The target was a plasmid stabilization protein from Candidatus Daviesbacteria, and the sequence used may represent only one domain of it.

Target sequence: MYQISFSRNALKSLKKFPVADQIRIKKVFQKIKENPFSLDVKKLGSPHKTSHRIRTGSYRIFLDIDATSKVILVADIIRRTTPTYH

The binding site combined a strand near the target's N-terminus with an adjacent helical surface of hydrophobic, polar and basic side chains. The binder was a 119-residue nanobody.

Starting sequence: QVQLAETGGGLVQPGGARTLSCAASESSSDILFMGWYRQAPGKPRELVAEITFAGATLYGDSLKGRFTISRDNAANTVNLQMNNLAPEDTALYYCNAWFVRDGLLYDYWGQGTQVTVSS

Structure prediction before any mutation:
């Protein structure tokens, strides 16, 4: 099972999201703790800041995964919002 | 290391009420979530209720407004008030808490407390 760590920015962002989205993201973290590759995890190359990314709804979760130490750093969580117009 | 202590389980008659409590053994750091899950024999564990650090709540779909989660800030405790209990509410009820301390996530589960609604 992996240990999850949050960057300061990721934690601050998570706390500001709507509660239903916070709980959806919690479920993502529960799954990646057990197996980070159980979800559609995309490995990222240069020039990205982190090694991996997960999508969930309108959110992008950027991760550094260390399989040797079994540590996942949640470096950032970004909400991509597109205005919905009629 | 944080431990979660559930209390309030037991045998209850149909239509009855019961309050579950979960107390964390250590306090006050950034609790992101506390809540209740349940698991009946042969069924997957399901969300009952969750409360965020800001006091916002989310309930599982099957509860039909019969359950209320609340938080006691001073005691680092969450309570689950369960009303109009029915045999389908019979399950092992687990407290879950997420803490972040020094950037590290700690995901703690209680041992569970049994609620049995007699038929």
């Amino acid at each position: 099972m992996y240990q999850i760590s949050f960057s300061r920015n990721a934690l601050k962002s998570l706390k500001k999201f709507p509660v239903a989205d916070q709980i959806r993201i919690k479920k993502v973290f529960q799954k990646i703790k057990e197996n980070p590759f159980s979800l559609d995890v995309k490995k990222l190359g240069s020039p990205h800041k982190t090694s991996h990314r997960i999508r969930t709804g309108s959110y992008r979760i950027f991760l550094d995964i260390d399989a040797t130490s079994k540590v996942i750093l949640v470096a950032d969580i970004i909400r991509r919002t597109t205005p919905t117009y009629h | 290391q944080v431990q979660l202590a559930e209390t309030g389980g037991g045998l209850v008659q149909p239509g009855g009420a019961r309050t579950l409590s979960c107390a964390a053994s250590e306090s006050s750091s950034d609790i992101l979530f506390m809540g209740w899950y349940r698991q009946a024999p042969g069924k997957p564990r399901e969300l009952v209720a969750e409360i965020t650090f800001a006091g916002a709540t989310l309930y599982g779909d099957s509860l039909k407004g019969r359950f209320t989660i609340s938080r006691d800030n001073a005691a680092n405790t969450v309570n689950l008030q369960m009303n109009n209990l029915a045999p389908e509410d019979t399950a092992l009820y687990y407290c879950n808490a997420w803490f972040v301390r020094d950037g590290l996530l700690y995901d703690y589960w209680g041992q569970g407390t049994q609620v049995t609604v007699s038929s």

Residues were numbered sequentially along each chain, not by an antibody numbering scheme. All structures and effects on binding came from computation, and none was measured experimentally.

In the starting model, the nanobody's CDR3 ran alongside target residues Q3 to F6 and also reached K26, F29, Q30 and K33. CDR1 and CDR2 covered the helical surface from L11 to K26. Each trial made one or more replacements in the best design so far, initially the starting sequence, and was compared with it.

Trial 1 introduced L105H in CDR3, which, per the model, probably impaired recognition of the target severely. The leucine had rested against target I4 and F6, with backbone hydrogen bonds to Q3 and I4. The variant could not be placed reliably on the target, but a polar imidazole plausibly suited these greasy neighbors poorly.

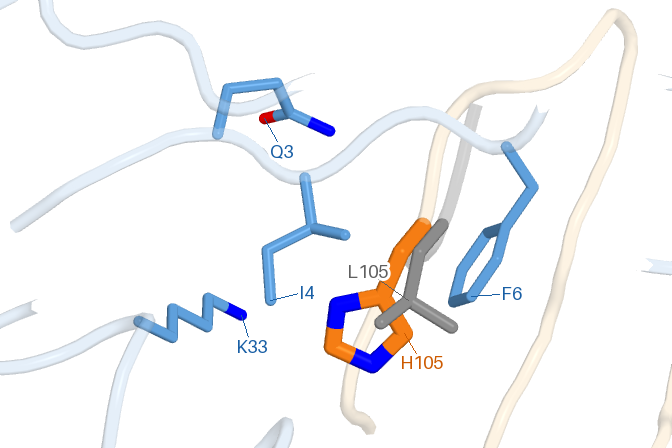
Close-up of L105H near target Q3, I4, F6 and K33, with the old side chain in gray, the new one in orange and target residues in blue. Dashes in these pictures mark polar contacts in a single prediction; the description keeps to bonds found in a majority of the models.

In trial 2, the interaction made by the L32I/L105G variant was predicted to lose much of its strength. L32, in CDR1, had contacted target L11 and K15, and no dependable binding geometry emerged for the variant. Glycine removed the side chain that had covered target I4 and F6, a likely cost, although the effects of the two replacements could not be separated.

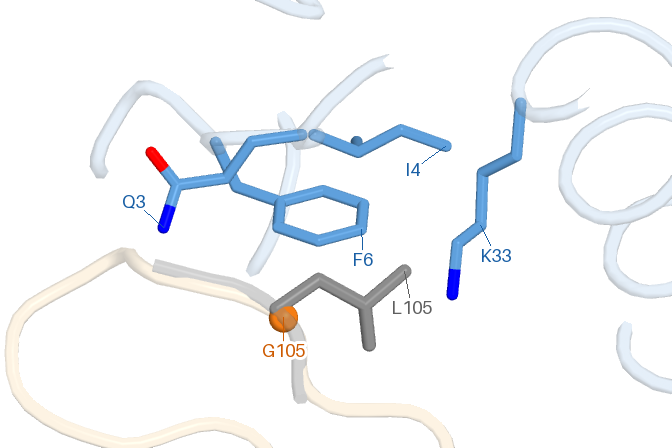
Close-up of L105G with target Q3, I4, F6 and K33.

Carrying L105R in trial 3, the binder was greatly impaired in predicted binding. Its position on the target was again uncertain. Arginine would have brought a charge to the hydrophobic I4 and F6, close to the like-charged target K33, which may explain the loss.

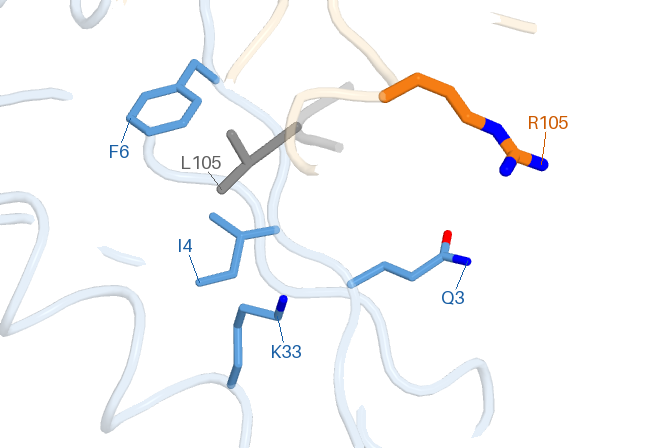
Close-up of L105R with target Q3, I4, F6 and K33.

Bearing V100P in CDR3, the binder of trial 4 was expected to bind less strongly. Valine had nestled against target F6 and L11, whereas the variant yielded no trustworthy complex. Proline is also nonpolar, but it restricts the backbone and lacks an amide hydrogen, so it may have distorted the loop.

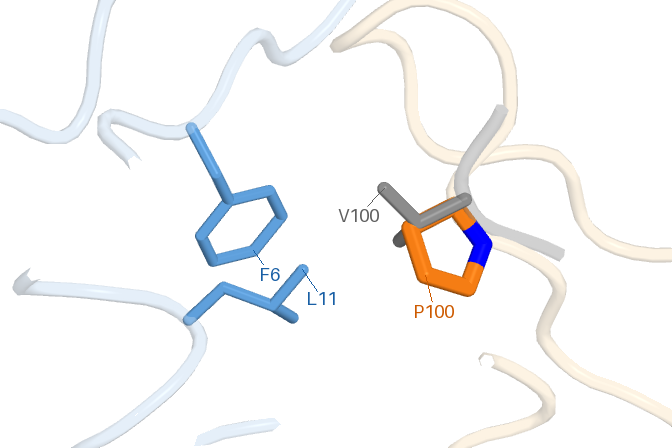
Close-up of V100P with target F6 and L11.

Under A56M in trial 5, computed binding was essentially unaffected. Both alanine and methionine at this CDR2 position touched target V19, and the longer side chain found no further partner. The replacement was not kept.

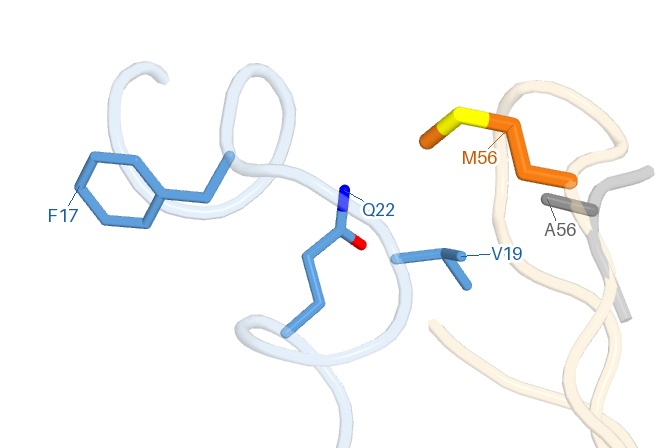
Close-up of A56M with target F17, V19 and Q22.

When L104N was introduced into CDR3 in trial 6, the modelled complex was about as tight as before. Asparagine exchanged the leucine's nonpolar contact with target S5 for a hydrogen bond to the same residue. Unlike its neighbor at 105, this position appeared to accept a polar side chain. The starting sequence remained the best design so far.

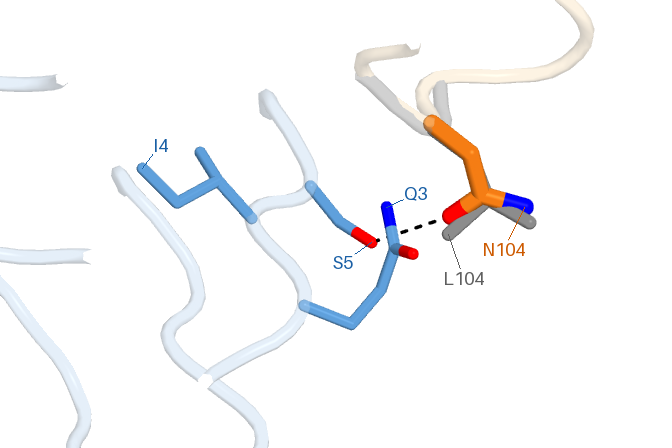
Close-up of L104N with target Q3, I4 and S5.

Trial 7 combined L32R/A56Y, which the model indicated would impair recognition. The original residues had met target L11 and K15 from position 32 and V19 from position 56, but the new contacts could not be established. Arginine might have been repelled by K15, or tyrosine might have been too rigid and bulky beside V19.

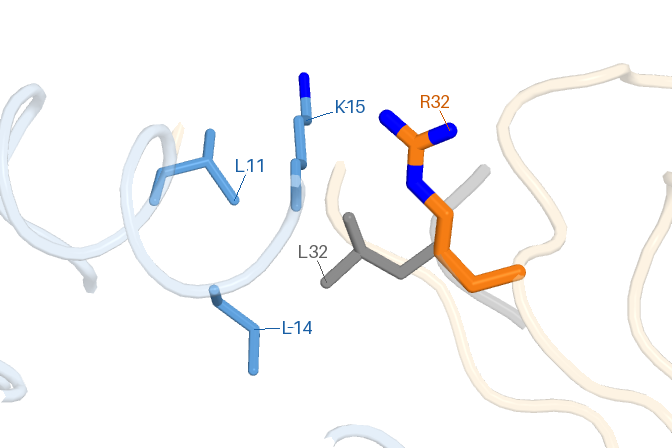
Close-up of L32R with target L11, L14 and K15.

In trial 8, the A56G/G103S variant formed an interaction that gained predicted strength. G56 only grazed target V19, while S103, in CDR3, retained the glycine's backbone pairing with target F6 and added a backbone hydrogen bond to S5. Elsewhere, the binder's framework residue Y37 gained a hydrogen bond to target K26, and L104 reached target Q3. These changes suggested a small resettling of the interface, which could not be assigned to either replacement alone. Both were carried forward.

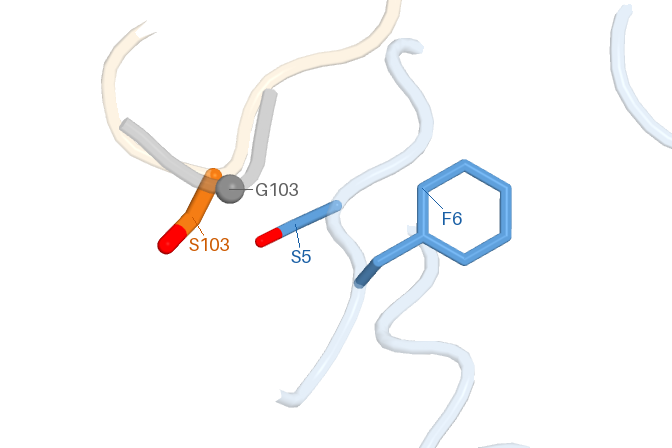
Close-up of G103S with target S5 and F6.

With T52I in CDR2, the binder of trial 9 was improved in computed binding. Threonine had contacted only target V19, whereas isoleucine extended to Q22 and I23 as well. Exchanging a hydroxyl for a larger hydrocarbon group probably covered this mostly nonpolar patch more fully. The variant became the best design so far.

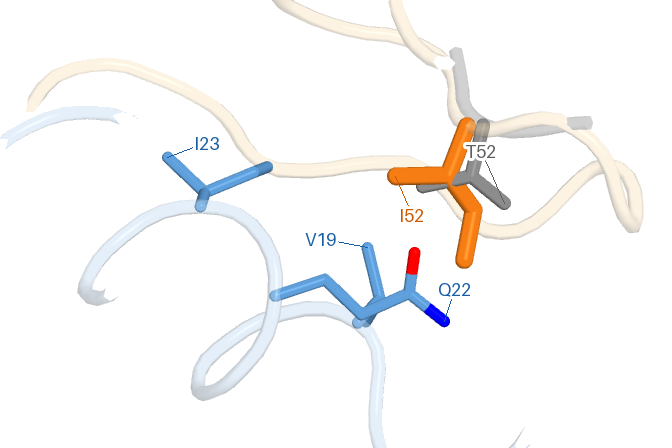
Close-up of T52I with target V19, Q22 and I23.

Trial 10 tested L105F, and the binder was predicted to bind far less strongly. Phenylalanine kept the backbone pairing with target I4, still lay against I4 and F6, and reached F29. However, the hydrogen bond to Q3 disappeared, as did the contact between binder I52 and target Q22. The ring may have fitted poorly and shifted the binder, suggesting that hydrophobicity alone was insufficient here.

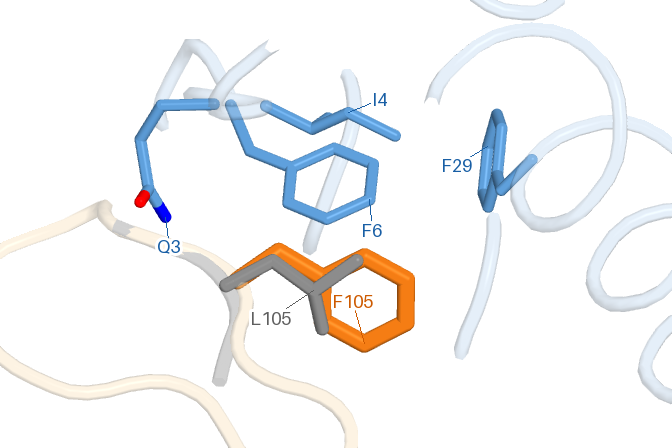
Close-up of L105F with target Q3, I4, F6 and F29.

Under L105Y in trial 11, predicted binding was much worse. No reliable arrangement of the complex was found. Tyrosine presumably shared the steric problem of phenylalanine while adding a hydroxyl to the nonpolar surroundings of target I4 and F6. Taken together, the results at 105 pointed to a snug site suited to leucine's size and shape.

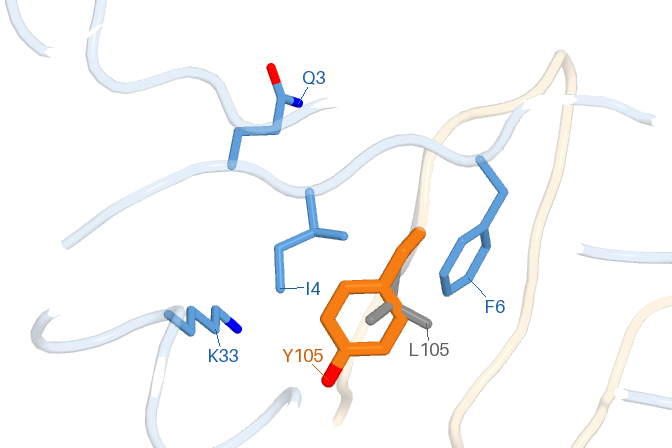
Close-up of L105Y with target Q3, I4, F6 and K33.

When N96L/S103R was introduced in trial 12, the modelled complex was far weaker. N96, in CDR3, had hydrogen-bonded to target K26, whereas leucine merely brushed K26 and Q30. R103 preserved the backbone pairing with target F6 and leaned on F6 and R8, but it lost the bond to S5 and placed its positive charge near that of R8. Binder E50 also lost contact with target I23, and I52 with Q22. The missing polar partner for K26 and the charge repulsion were both plausible causes.

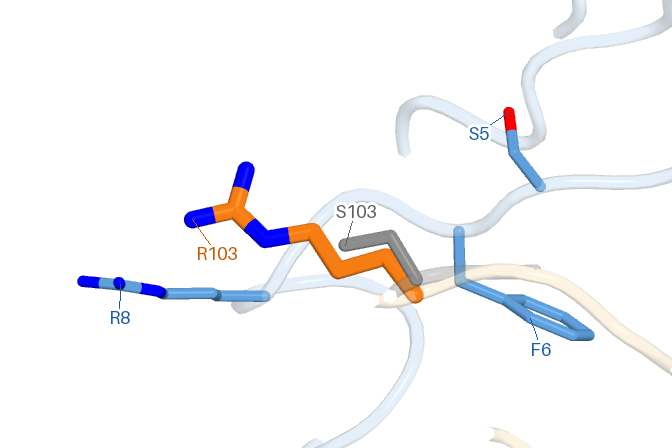
Close-up of S103R with target S5, F6 and R8.

Trial 13 made the reversion S103G, which probably left recognition intact according to the model. Glycine gave up the hydrogen bond to target S5 but maintained the backbone pairing with F6. The serine therefore seemed dispensable in this background, hinting that A56G had contributed to the gain in trial 8. S103 stayed in the best design so far.

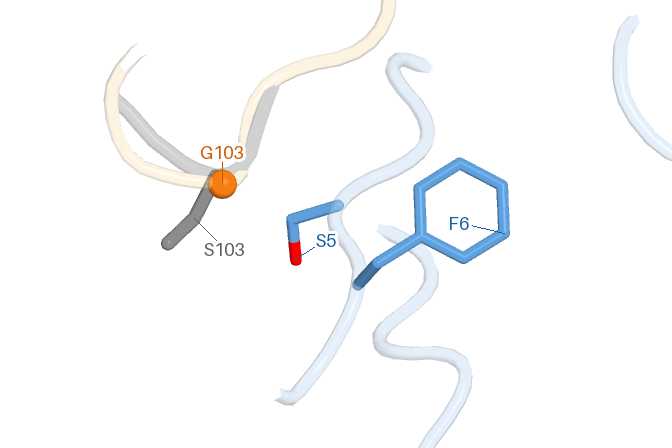
Close-up of S103G with target S5 and F6.

The interaction made by the E50Q/G56A variant in trial 14 lost predicted strength. In CDR2, E50 had formed a salt bridge with target K26 and lain against I23 and K26, while glutamine offered only a hydrogen bond to K26. Alanine restored fuller contact with target V19. Loss of the charge pair was a reasonable explanation, but undoing A56G could also have mattered.

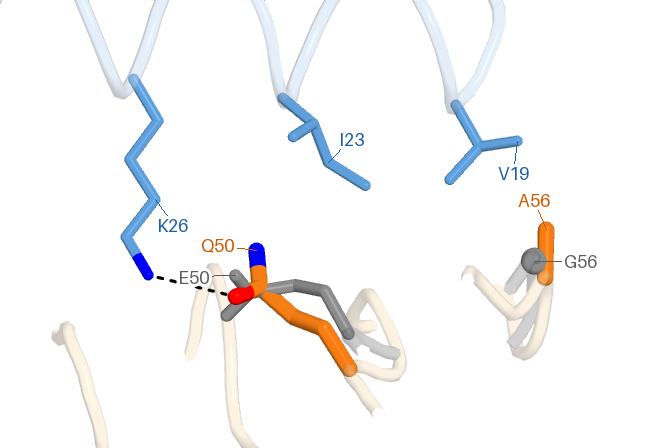
Close-up of E50Q/G56A with target V19, I23 and K26.

Carrying F33L/S103T in trial 15, the binder was impaired in modelled binding. The CDR1 phenylalanine had spanned target Q22, I23 and K26, whereas leucine hardly reached Q22 and I23. T103 kept the serine's bonds and added further hydrogen bonding to target S5, and binder L58 gained contact with V19. Against this, E50 no longer lay along target K26, L105 lost its bond to Q3, and D107 lost its salt bridge with K33. The smaller residue at 33 may have underfilled the interface, although it was not tested alone.

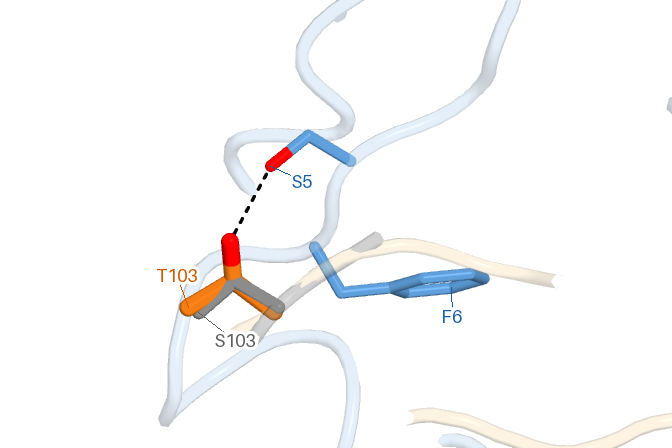
Close-up of S103T with target S5 and F6.

Bearing F33W, the binder of trial 16 was expected to bind more strongly. Tryptophan retained the contacts with target Q22, I23 and K26, extended to L14 and F29, and hydrogen-bonded to Q22. Binder W98 also gained contact with target K33, and L105 with F29. The indole probably filled this part of the helical surface better while supplying a hydrogen-bond donor that phenylalanine lacks. The replacement was carried forward.

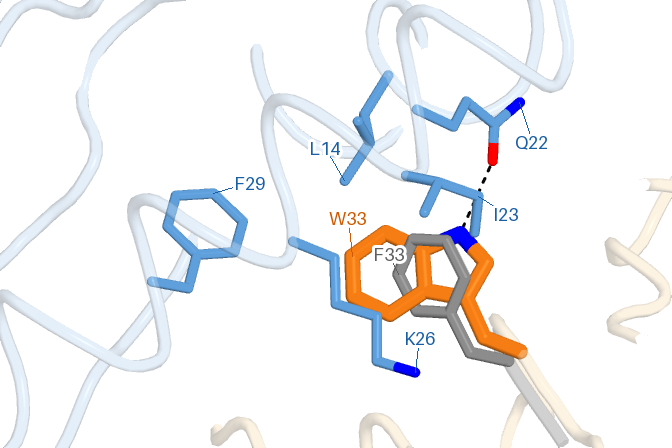
Close-up of F33W with target L14, Q22, I23, K26 and F29.

Under S28I/S103L in trial 17, computed binding was better. Position 28, in CDR1, made no persistent contact with the target before or after. L103 kept the backbone pairing with target F6 and traded the bond to S5 for contact with R8, while binder L32 lost contact with target L11. Leucine may have benefited from lying against the arginine without bringing a like charge, but an indirect effect of I28 could not be excluded. Both replacements entered the best design so far.

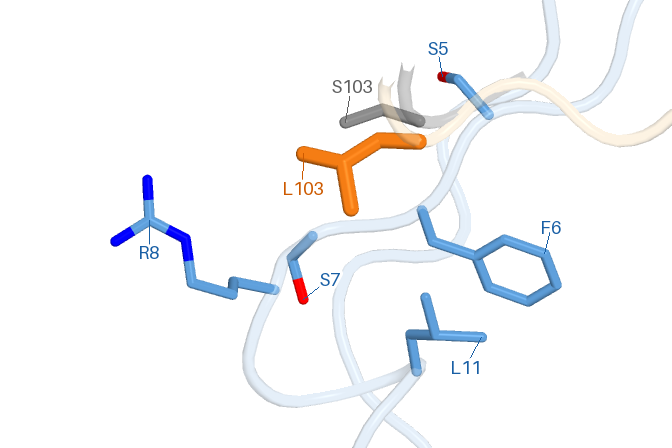
Close-up of S103L with target S5, F6, S7, R8 and L11.

When W33V/E50Y was introduced in trial 18, the predicted complex was much weaker. Valine touched target I23 and K26 but lost L14, Q22 and F29. Y50 still lay against I23 and K26, with a hydrogen bond in place of the salt bridge. Binder L32 shifted from target K15 to L14, Y37 lost its bond to K26, and L58 lost contact with A20. Both the reduced bulk at 33 and the missing charge at 50 could have contributed, consistent with trials 14 and 15.

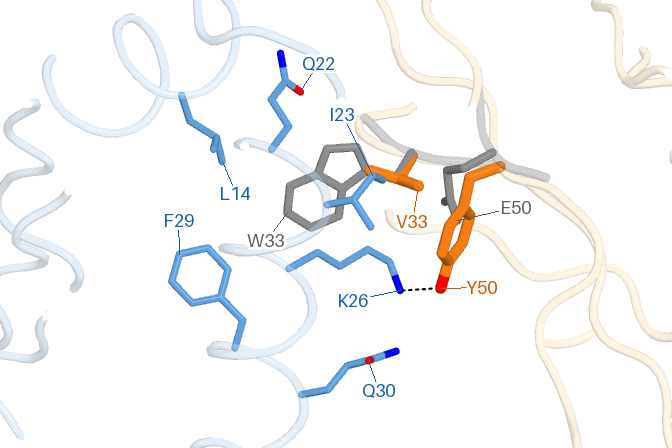
Close-up of W33V/E50Y with target L14, Q22, I23, K26, F29 and Q30.

Trial 19 introduced L103W, which, per the model, probably left recognition about the same. Tryptophan maintained the backbone pairing with target F6 and the contact with R8, and it also reached L11. The contacts did not explain why this added reach brought no gain. Leucine was retained.

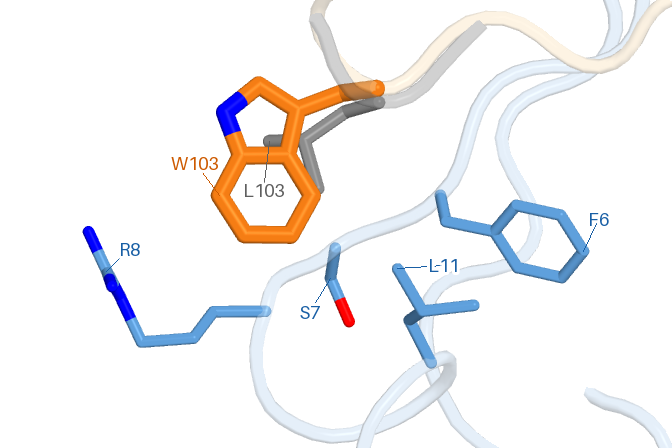
Close-up of L103W with target F6, S7, R8 and L11.

The best design overall was that of trial 17, which differed from the start by S28I/F33W/T52I/A56G/G103L. It was predicted to bind far better than the starting nanobody, and its interface was modelled with confidence.

Final sequence: QVQLAETGGGLVQPGGARTLSCAASESISDILWMGWYRQAPGKPRELVAEIIFAGGTLYGDSLKGRFTISRDNAANTVNLQMNNLAPEDTALYYCNAWFVRDLLLYDYWGQGTQVTVSS

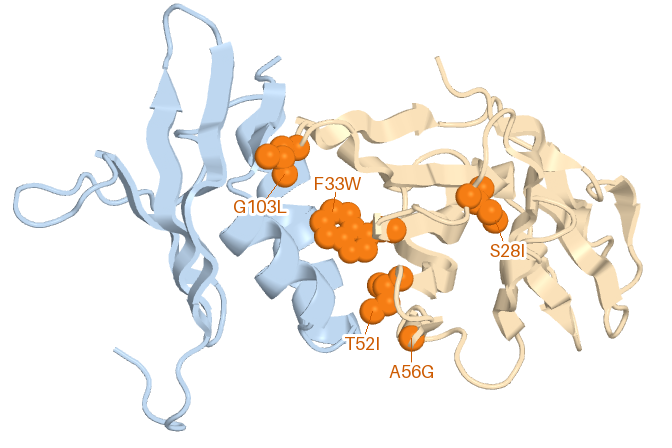
The whole final complex, with the target in pale blue, the binder in pale orange and side chains differing from the start as orange spheres.

Along the target strand, the predictions favored a CDR3 that paired its backbone with I4 and F6 through binder positions 105 and 103. Leucine was strongly preferred at 105, where polar, charged and aromatic alternatives all scored far lower, as did a variant containing glycine. Valine was preferred to proline at 100, against target F6 and L11. Position 104 tolerated a polar residue, and 103 accepted uncharged residues of very different sizes.

On the helical surface, the predictions favored tryptophan at binder position 33, reaching from target L14 to F29, and isoleucine at 52, against V19 and Q22. Extra bulk at 56 brought no advantage. Target K26 was best served by a salt bridge from E50 and hydrogen bonds from Y37 and N96, while W98 covered K26, F29, Q30 and K33, and D107 paired with K33. On the more tentative evidence of combined replacements, the predictions argued against shrinking residue 33, removing the charge at 50 or the polar group at 96, and placing arginine next to target R8 or K15.